# Editing a minibinder against a HEPN domain-containing protein

The target, a HEPN domain-containing protein from candidate division MSBL1, had this sequence: MENSKKIQKYMNSAREWLRAAEKVVEAEPNPAAFNALHAIELAAKACLMDETGEEFTTHQIGGSFGKHFREEIGERKAKRLNRLMMEYSRLRYPNAKSINSEESKKILKFAKEFVKDTVPTLLQ

The starting design was an 86-residue minibinder: MKEPKTIEEARELVKKEGAKKPLEVLEVLHDLIKEAVAQDDEDKENRIDGYIDVLLEFLEIVDEVEFSPEELDKIWDGMDKIMEYF

Here is the predicted structure of the unmutated complex.
């Protein structure tokens, strides 16, 4: 009930950040990657809240997500999520290496699948 | 396990022991990163970036080696705890 509303707010926010990433990926690969990674985090938190009843307030949710969902989404996708959450942590620091356009587009492609397909399937 | 004191030594530890003793490597990295983040000096951001590179190299090993499901759960728990410092 209350978590159901929060889950929807997380998903609505995730979709908003995903749209922002899509709009800028060609011109601004670093901001696009950050927006896509933030969308992934929010969608992952929605799943974790639905599964556990607990709202995750930290950025570090890759291991928790994998523990709960790796059998449903597969090891490859779970491992990639964990790697992406690590890149997300790096991008919060001003001295972070730039993400090139090719890498940013790969991150966005994963984020689109994750937010639009993977997570909605897990939430059903 | 010999405790590394530099990012380069940590990288070598991951390369040498990451596949054989992943949980011991994670424990060592946890202690190193906790100390590295606690030091508030002009090199802190570069140290953090360097340790994230070490963790990404460790994840390459996790991607390549076929660990048991139980071992993977523990590896991921350890990774999450380390990432809380960032």
């Amino acid at each position: 009930m209350e978590n159901s509303k929060k889950i929807q707010k997380y998903m609505n926010s995730a979709r908003e950040w995903l749209r922002a990433a899509e709009k800028v990926v060609e011109a601004e690969p670093n901001p696009a990657a950050f927006n896509a990674l933030h969308a992934i985090e929010l969608a992952a938190k929605a799943c974790l809240m639905d599964e556990t009843g607990e709202e995750f307030t930290t950025h570090q949710i890759g291991g928790s997500f994998g523990k709960h969902f790796r059998e449903e989404i597969g090891e490859r996708k779970a491992k990639r999520l964990n790697r992406l959450m690590m890149e997300y942590s790096r991008l919060r620091y001003p001295n972070a290496k730039s993400i090139n356009s090719e890498e940013s587009k790969k991150i966005l492609k994963f984020a689109k699948e994750f937010v639009k397909d993977t997570v909605p399937t897990l939430l059903q | 396990m010999k405790e590394p004191k530099t990012i380069e030594e940590a990288r070598e530890l991951v390369k040498k022991e990451g596949a054989k003793k992943p949980l011991e490597v994670l424990e060592v990295l946890h202690d190193l990163i906790k100390e590295a983040v606690a030091q508030d000096d002009e090199d802190k951001e570069n140290r953090i970036d360097g340790y994230i590179d070490v963790l990404l190299e460790f994840l390459e090993i996790v991607d390549e080696v076929e660990f048991s499901p139980e071992e993977l759960d523990k590896i991921w728990d350890g990774m999450d705890k380390i990432m809380e410092y960032f």

The site was a largely helical surface of the target. It combined the nonpolar M86 and Y93, a stretch around G63 and G66, and the basic residues K67, R70, K79, R83 and R90. The binder faced it mainly with helices 3 and 4. All structures and outcomes described here were computed, by predicting each complex and assessing its interface, and none was measured. Each mutant was built on and compared with the current lead, the best design up to that point.

## 1. L56→F

Binder L56, on helix 3, rested against target M86. Replacing it with phenylalanine left the prediction essentially unchanged, and the edit was not kept. The ring also reached target E87 and R90, but binder D49 lost its salt bridge to R90, which may have offset the broader contact.

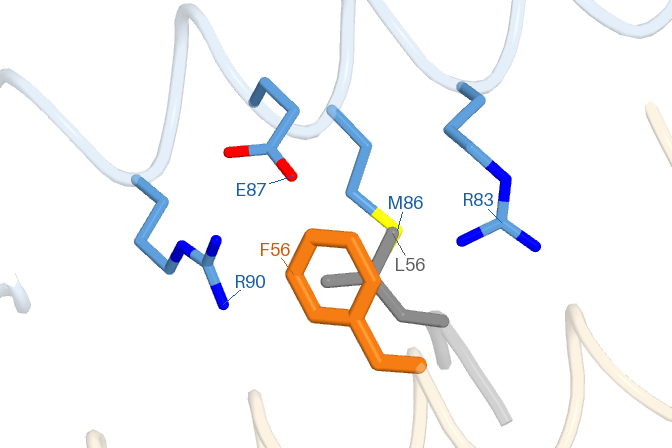
L56→F beside target R83, M86, E87 and R90, with the old side chain gray, the new one orange and target residues blue. Each close-up shows one of several predicted models, with close polar atoms joined by dashes; the text follows the consensus of the predictions, so the two can differ.

## 2. D77→A

On helix 4, binder D77 formed a salt bridge with target K67. The alanine mutant was predicted to do about as well, and the starting design remained the lead. A77 made no steady contact with the target, suggesting that this ion pair contributed little in the starting design.

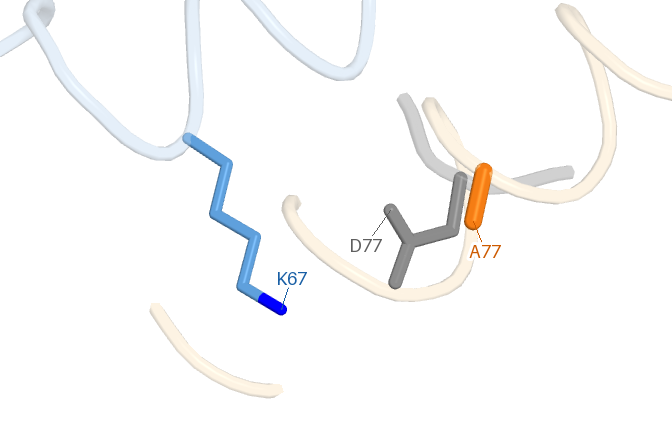
D77→A with target K67.

## 3. D73→N

Binder D73, one turn earlier, was paired with target R70. Its neutral counterpart, asparagine, brought neither gain nor loss in the prediction and was set aside. N73 hydrogen-bonded to R70 and lay against target K67, so a polar contact apparently sufficed in place of the salt bridge.

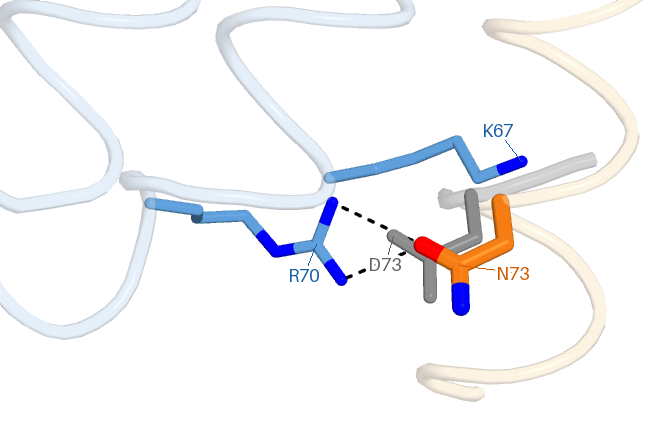
D73→N with target K67 and R70.

## 4. M83→Q

Near the end of helix 4, binder M83 touched target Q60 and M86 and made a backbone hydrogen bond to Q60. Glutamine here produced a large predicted gain and became the current lead.

Q83 kept the contact with target M86 and added a hydrogen bond to the backbone of target M85. Elsewhere, binder L56, L72 and W76 gained contacts with target E87, E75 and K67, respectively. Glutamine has roughly the reach of methionine but ends in an amide, so it plausibly satisfied a backbone polar group while preserving the packing.

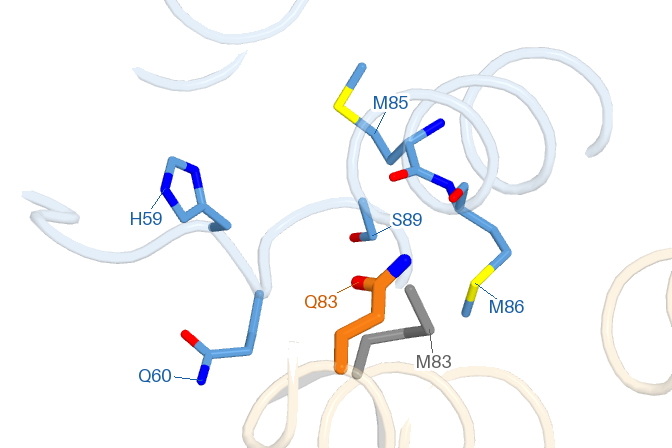
M83→Q among target H59, Q60, M85, M86 and S89.

## 5. D80→N

Binder D80, on helix 4, touched target Q60 and hydrogen-bonded to the backbone of target G63 and S64. The change to asparagine gave a large predicted loss and was discarded. The mutant could not be placed on the target with confidence, which left no reliable contacts from which to infer a cause.

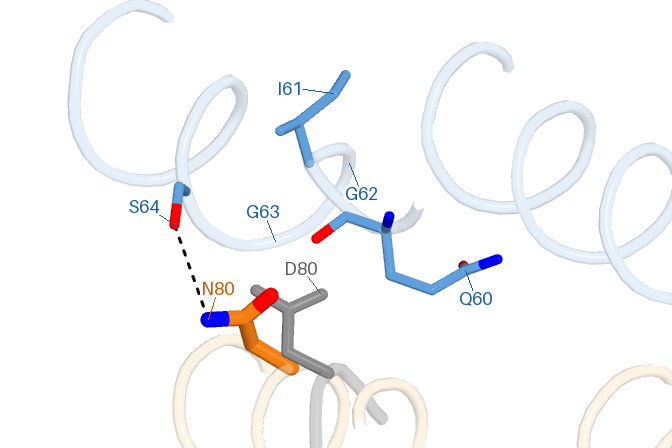
D80→N beside target Q60, G62, G63 and S64.

## 6. P69→D

Binder P69, at the start of helix 4, made a backbone hydrogen bond to target R70. With aspartate the prediction held level, and the lead stayed as it was. D69 sat near the like charge of target E75, while binder F86 regained a backbone hydrogen bond to target Y93. Any repulsion was evidently small or compensated.

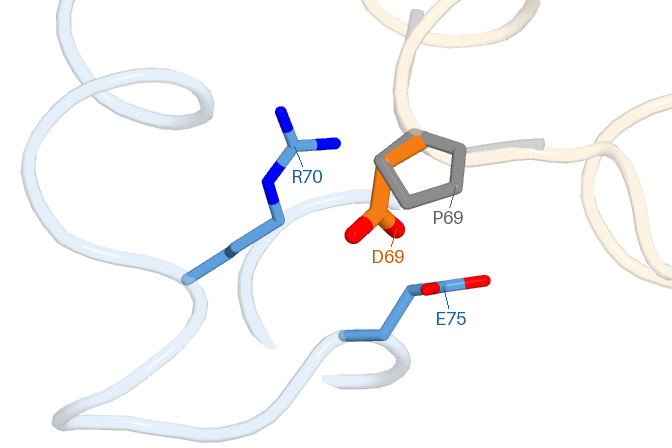
P69→D with target R70 and E75.

## 7. D73→E

In the current lead, binder D73 lay against target K67 and formed a salt bridge with R70. Lengthening it to glutamate made no appreciable predicted difference, and the edit was dropped. E73 retained both interactions, probably because the long, flexible target side chains could adjust to either acid.

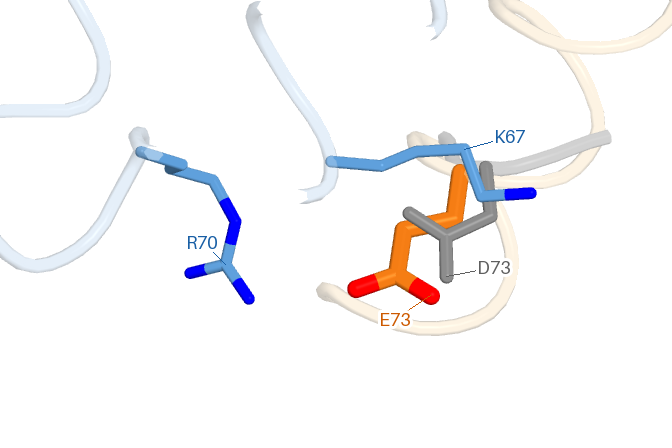
D73→E with target K67 and R70.

## 8. W76→F

Binder W76, in the middle of helix 4, lay across target G63, G66, K67, R70, A78, K79 and N82. A predicted gain followed its replacement by phenylalanine, and this mutant became the current lead.

F76 kept these contacts except that with R70. Binder L72 now reached R70, while binder F67 and M79 met target K79 and N82, respectively. Glycines leave room for a flat ring to approach a helix backbone, and the smaller ring may have filled that space while letting its neighbors settle closer.

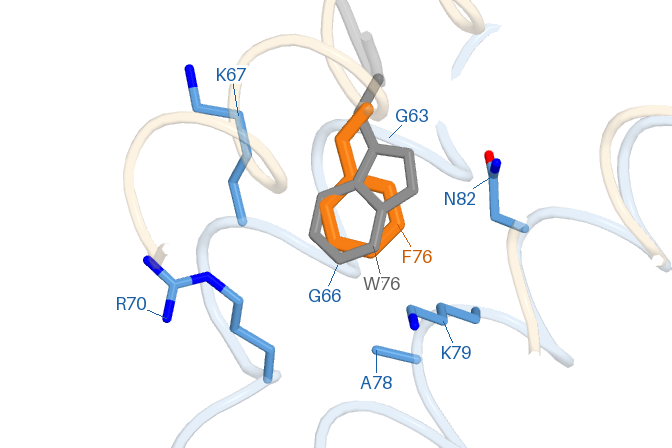
W76→F against target G63, G66, K67, R70, A78, K79 and N82.

## 9. L55→F

Binder L55, on helix 3, contacted target M86. Phenylalanine led to a predicted loss and was not retained. F55 still touched M86, but binder M79 no longer did, and binder E84 left target Q60. The bulkier ring may have disturbed the arrangement of the two binder helices around the methionine.

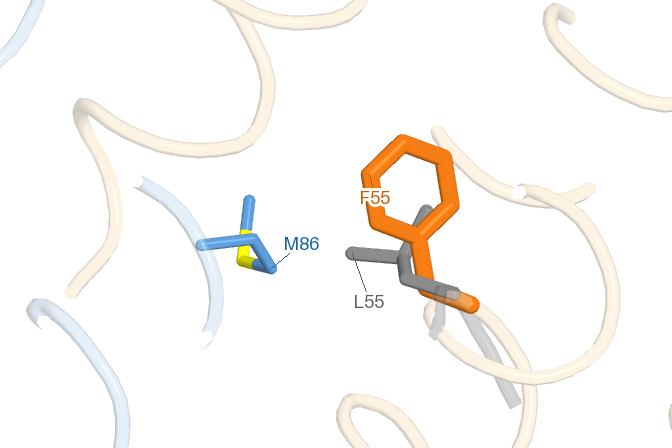
L55→F with target M86.

## 10. Q83→I

Binder Q83 touched target Q60 and M86, with hydrogen bonds to Q60 and the backbone of M85. Substituting isoleucine caused a predicted loss, so glutamine stayed. I83 lay against target H59, Q60 and M86 but lacked those hydrogen bonds. Since methionine had also done less well than glutamine, nonpolar packing alone seemed to serve this position less well than an amide.

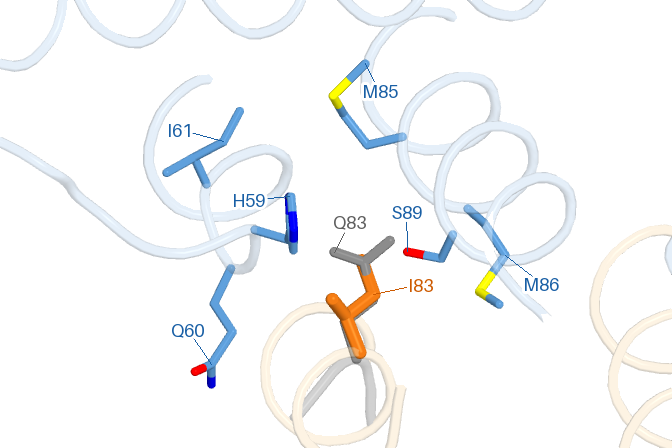
Q83→I among target H59, Q60, M85 and M86.

## 11. D49→Q + L56→N

Both edits fell on helix 3. Binder D49 now only grazed target R90 and residues N95 to K97, whereas binder L56 sat against target M86, E87 and R90. The pair gave a predicted loss and was rejected.

Q49 hydrogen-bonded to target N95 and the backbone of R90, but N56 made only faint contact with target R83 and M86. The lost leucine packing may have outweighed the new bonds, although the two edits were not separated.

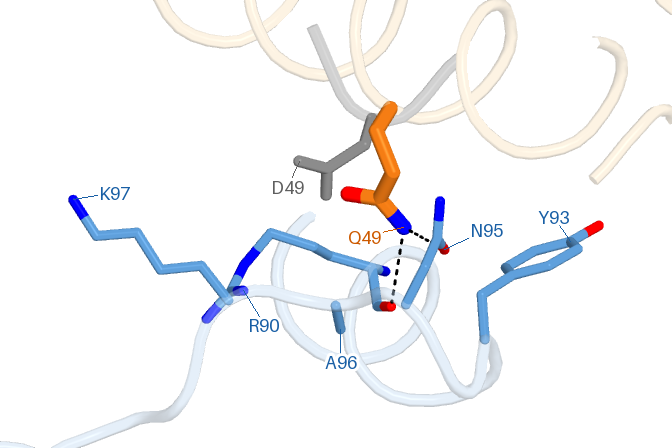
D49→Q near target R90, Y93, N95, A96 and K97.

## 12. F76→E

The ring of binder F76 covered target G63, G66, K67, A78, K79 and N82. Exchanging it for glutamate brought a large predicted loss, and phenylalanine was retained. E76 formed a salt bridge with target R70, but of the former partners only the glycines remained. Despite the basic surroundings, an ion pair apparently could not replace a broad nonpolar face.

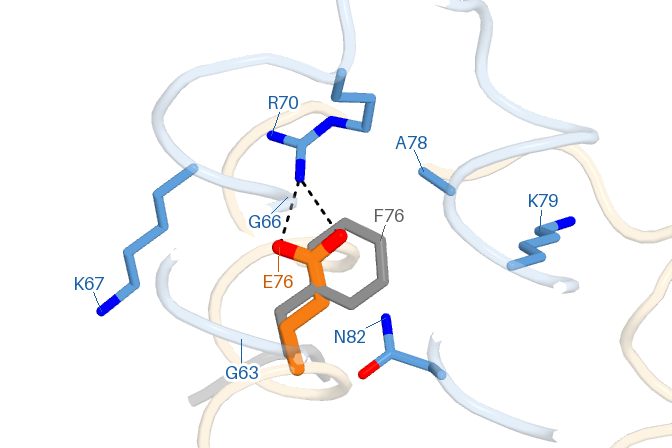
F76→E with target G63, G66, K67, R70, A78, K79 and N82.

## 13. L59→A + D77→E

Binder L59, on helix 3, leaned on target R83 and M86, and binder D77 paired with target K67. Together the edits produced a large predicted loss and were not adopted.

E77 preserved the salt bridge, whereas A59 scarcely reached R83, and binder I52 also lost M86. Because position 77 had earlier tolerated alanine, removal of the leucine was the likelier cause, though it was not tested alone.

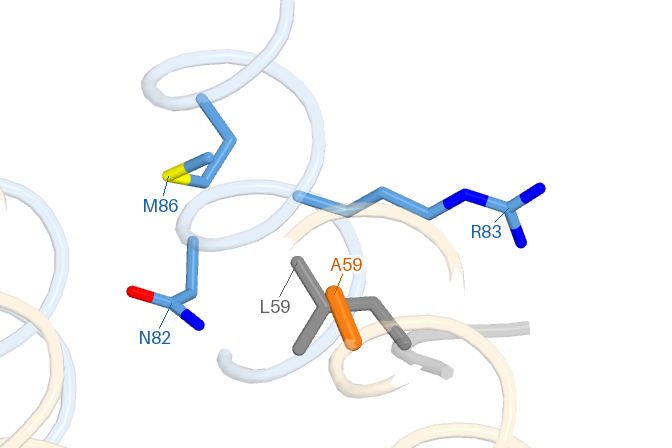
L59→A beside target N82, R83 and M86.

## 14. L72→R + E84→Y

At opposite ends of helix 4, binder L72 nestled among target R70, E75 and K79, and binder E84 touched target Q60. The prediction showed a large loss, leaving the lead unchanged.

R72 retained only R70, placing two positive charges close together, and Y84 contacted target T58 instead of Q60. Repulsion and lost packing at position 72 offered a plausible explanation, but the tyrosine could also have contributed.

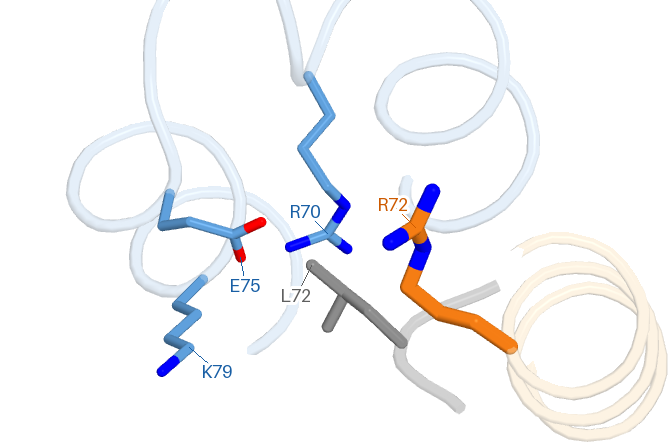
L72→R with target R70, E75 and K79.

## 15. L55→E

This edit put glutamate in place of binder L55, next to target M86. The result was a predicted loss, and leucine was kept. E55 still touched M86, but binder M79 lost that contact and binder F76 lost target K79. A carboxylate is a poor partner for methionine, and the similar result with phenylalanine suggested that both size and nonpolar character mattered here.

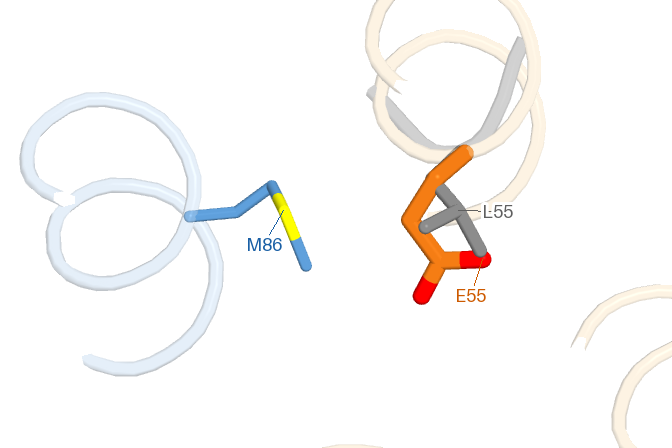
L55→E with target M86.

## 16. L56→V + D77→V

Binder L56 spanned target M86, E87 and R90, while binder D77 held its salt bridge to target K67. Valine at both positions gave a large predicted loss and was discarded.

V56 only brushed the leucine's partners, and V77 had no persistent target contact. Shorter reach at position 56 would fit the earlier results with phenylalanine and asparagine. Valine also favors helices less than leucine or alanine does, so neither edit could be blamed alone.

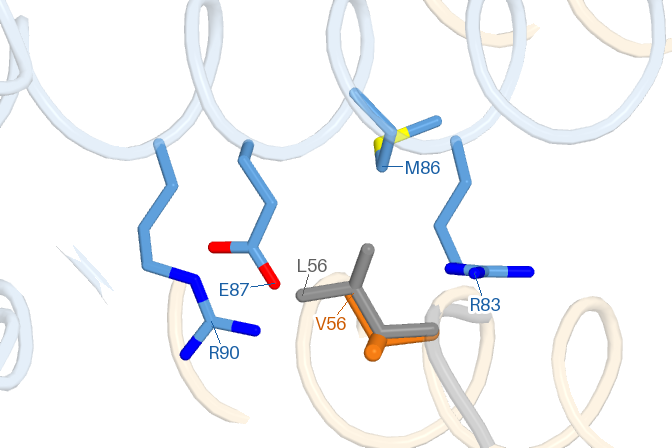
L56→V beside target R83, M86, E87 and R90.

## 17. E45→A + F76→N

Binder E45, early in helix 3, touched target P94 and made a backbone hydrogen bond to N95. Binder F76 occupied the patch around target G63 and G66. A large predicted loss ruled out this combination.

A45 was left just within reach of N95. N76 hydrogen-bonded to target N82 but otherwise touched only G63. This echoed the shrunken contact seen with glutamate at position 76, although the share due to E45→A remained unknown.

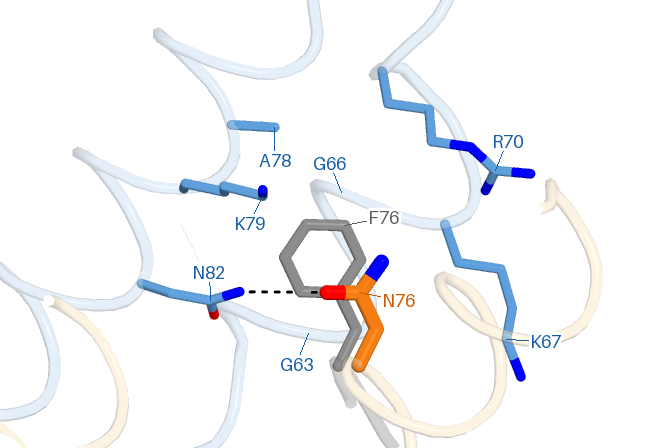
F76→N with target G63, G66, K67, R70, A78, K79 and N82.

## 18. V62→D

At the end of helix 3, binder V62 hydrogen-bonded to target K79 through its backbone. Aspartate incurred a large predicted loss and was not carried forward. D62 formed a salt bridge with K79, but binder V65 lost its backbone hydrogen bond to that lysine, binder F67 lost its contact with it, and binder L59 left target M86. The new ion pair seems to have come at the expense of the surrounding fit.

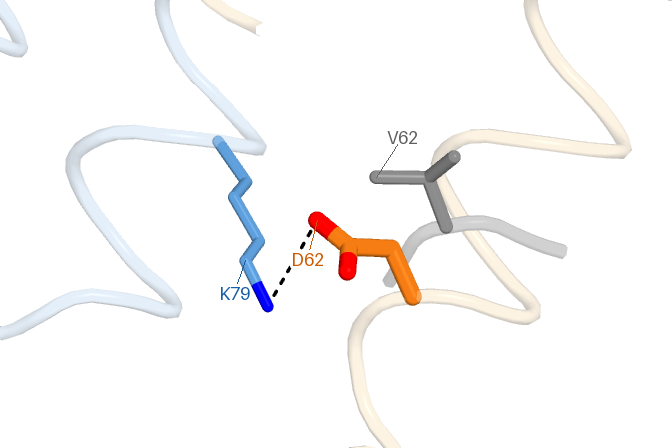
V62→D with target K79.

## 19. D49→A + D80→N

Binder D49 made only marginal contact around target R90 and N95. Binder D80 touched target G63 and hydrogen-bonded to the backbone of G63 and S64, as well as to the S64 side chain. The double mutant yielded a predicted gain and became the current lead.

A49 made a backbone hydrogen bond to target R90, and N80 kept the G63 contact and the bonds to S64. Binder D53 and F76 gained packing against target R90 and R70, respectively. D80→N alone had given a large predicted loss in an earlier lead that still carried W76, so its effect appeared to depend on context. The contacts did not explain the reversal, and neither edit could be credited separately.

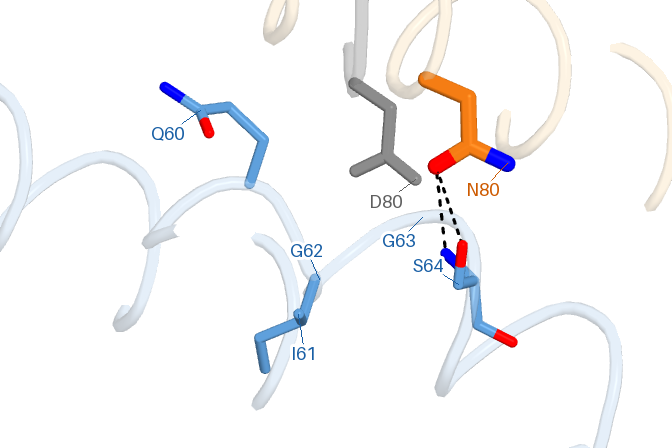
D80→N beside target Q60, G62, G63 and S64.

## The best design and what the target favors

The best design overall carried D49→A + W76→F + D80→N + M83→Q: MKEPKTIEEARELVKKEGAKKPLEVLEVLHDLIKEAVAQDDEDKENRIAGYIDVLLEFLEIVDEVEFSPEELDKIFDGMNKIQEYF

It showed a large predicted gain over the starting design, and its interface was modelled with confidence.

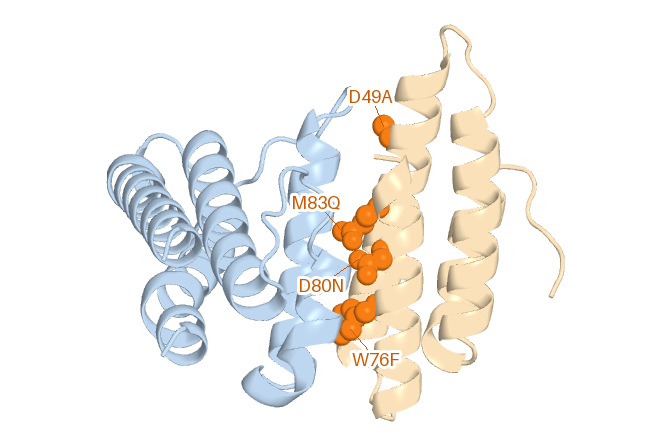
The final complex, with the target pale blue, the binder pale orange and side chains that differ from the start as orange spheres.

The predictions favored two nonpolar regions. On helix 3, binder I52, L55, L56 and L59 surrounded target M86. Leucine was preferred at position 55, position 56 accepted leucine or phenylalanine, and mutants that shortened 56 or 59 fared poorly, though always alongside a second edit. On helix 4, position 76 favored an aromatic ring over target G63 and G66, with phenylalanine ahead of tryptophan and binder L72 packed nearby.

Among the polar positions, glutamine was favored at binder 83, near target Q60 and M86, although its backbone partner shifted from target M85 to G63 in the final model. Position 80 hydrogen-bonded to target S64, with asparagine supported only in the presence of binder A49 and F76. Binder D53, D63, D73 and D77 paired with target R90, R83, R70 and K67, respectively, but the charges at 73 and 77 were individually dispensable in the starting design.

The predictions argued against extra bulk or charge at binder 55, polar replacements for the ring at 76, an acid at 62 and probably a positive charge at 72. Although the site was rich in basic residues, they favored preserving close nonpolar packing over exchanging it for another salt bridge.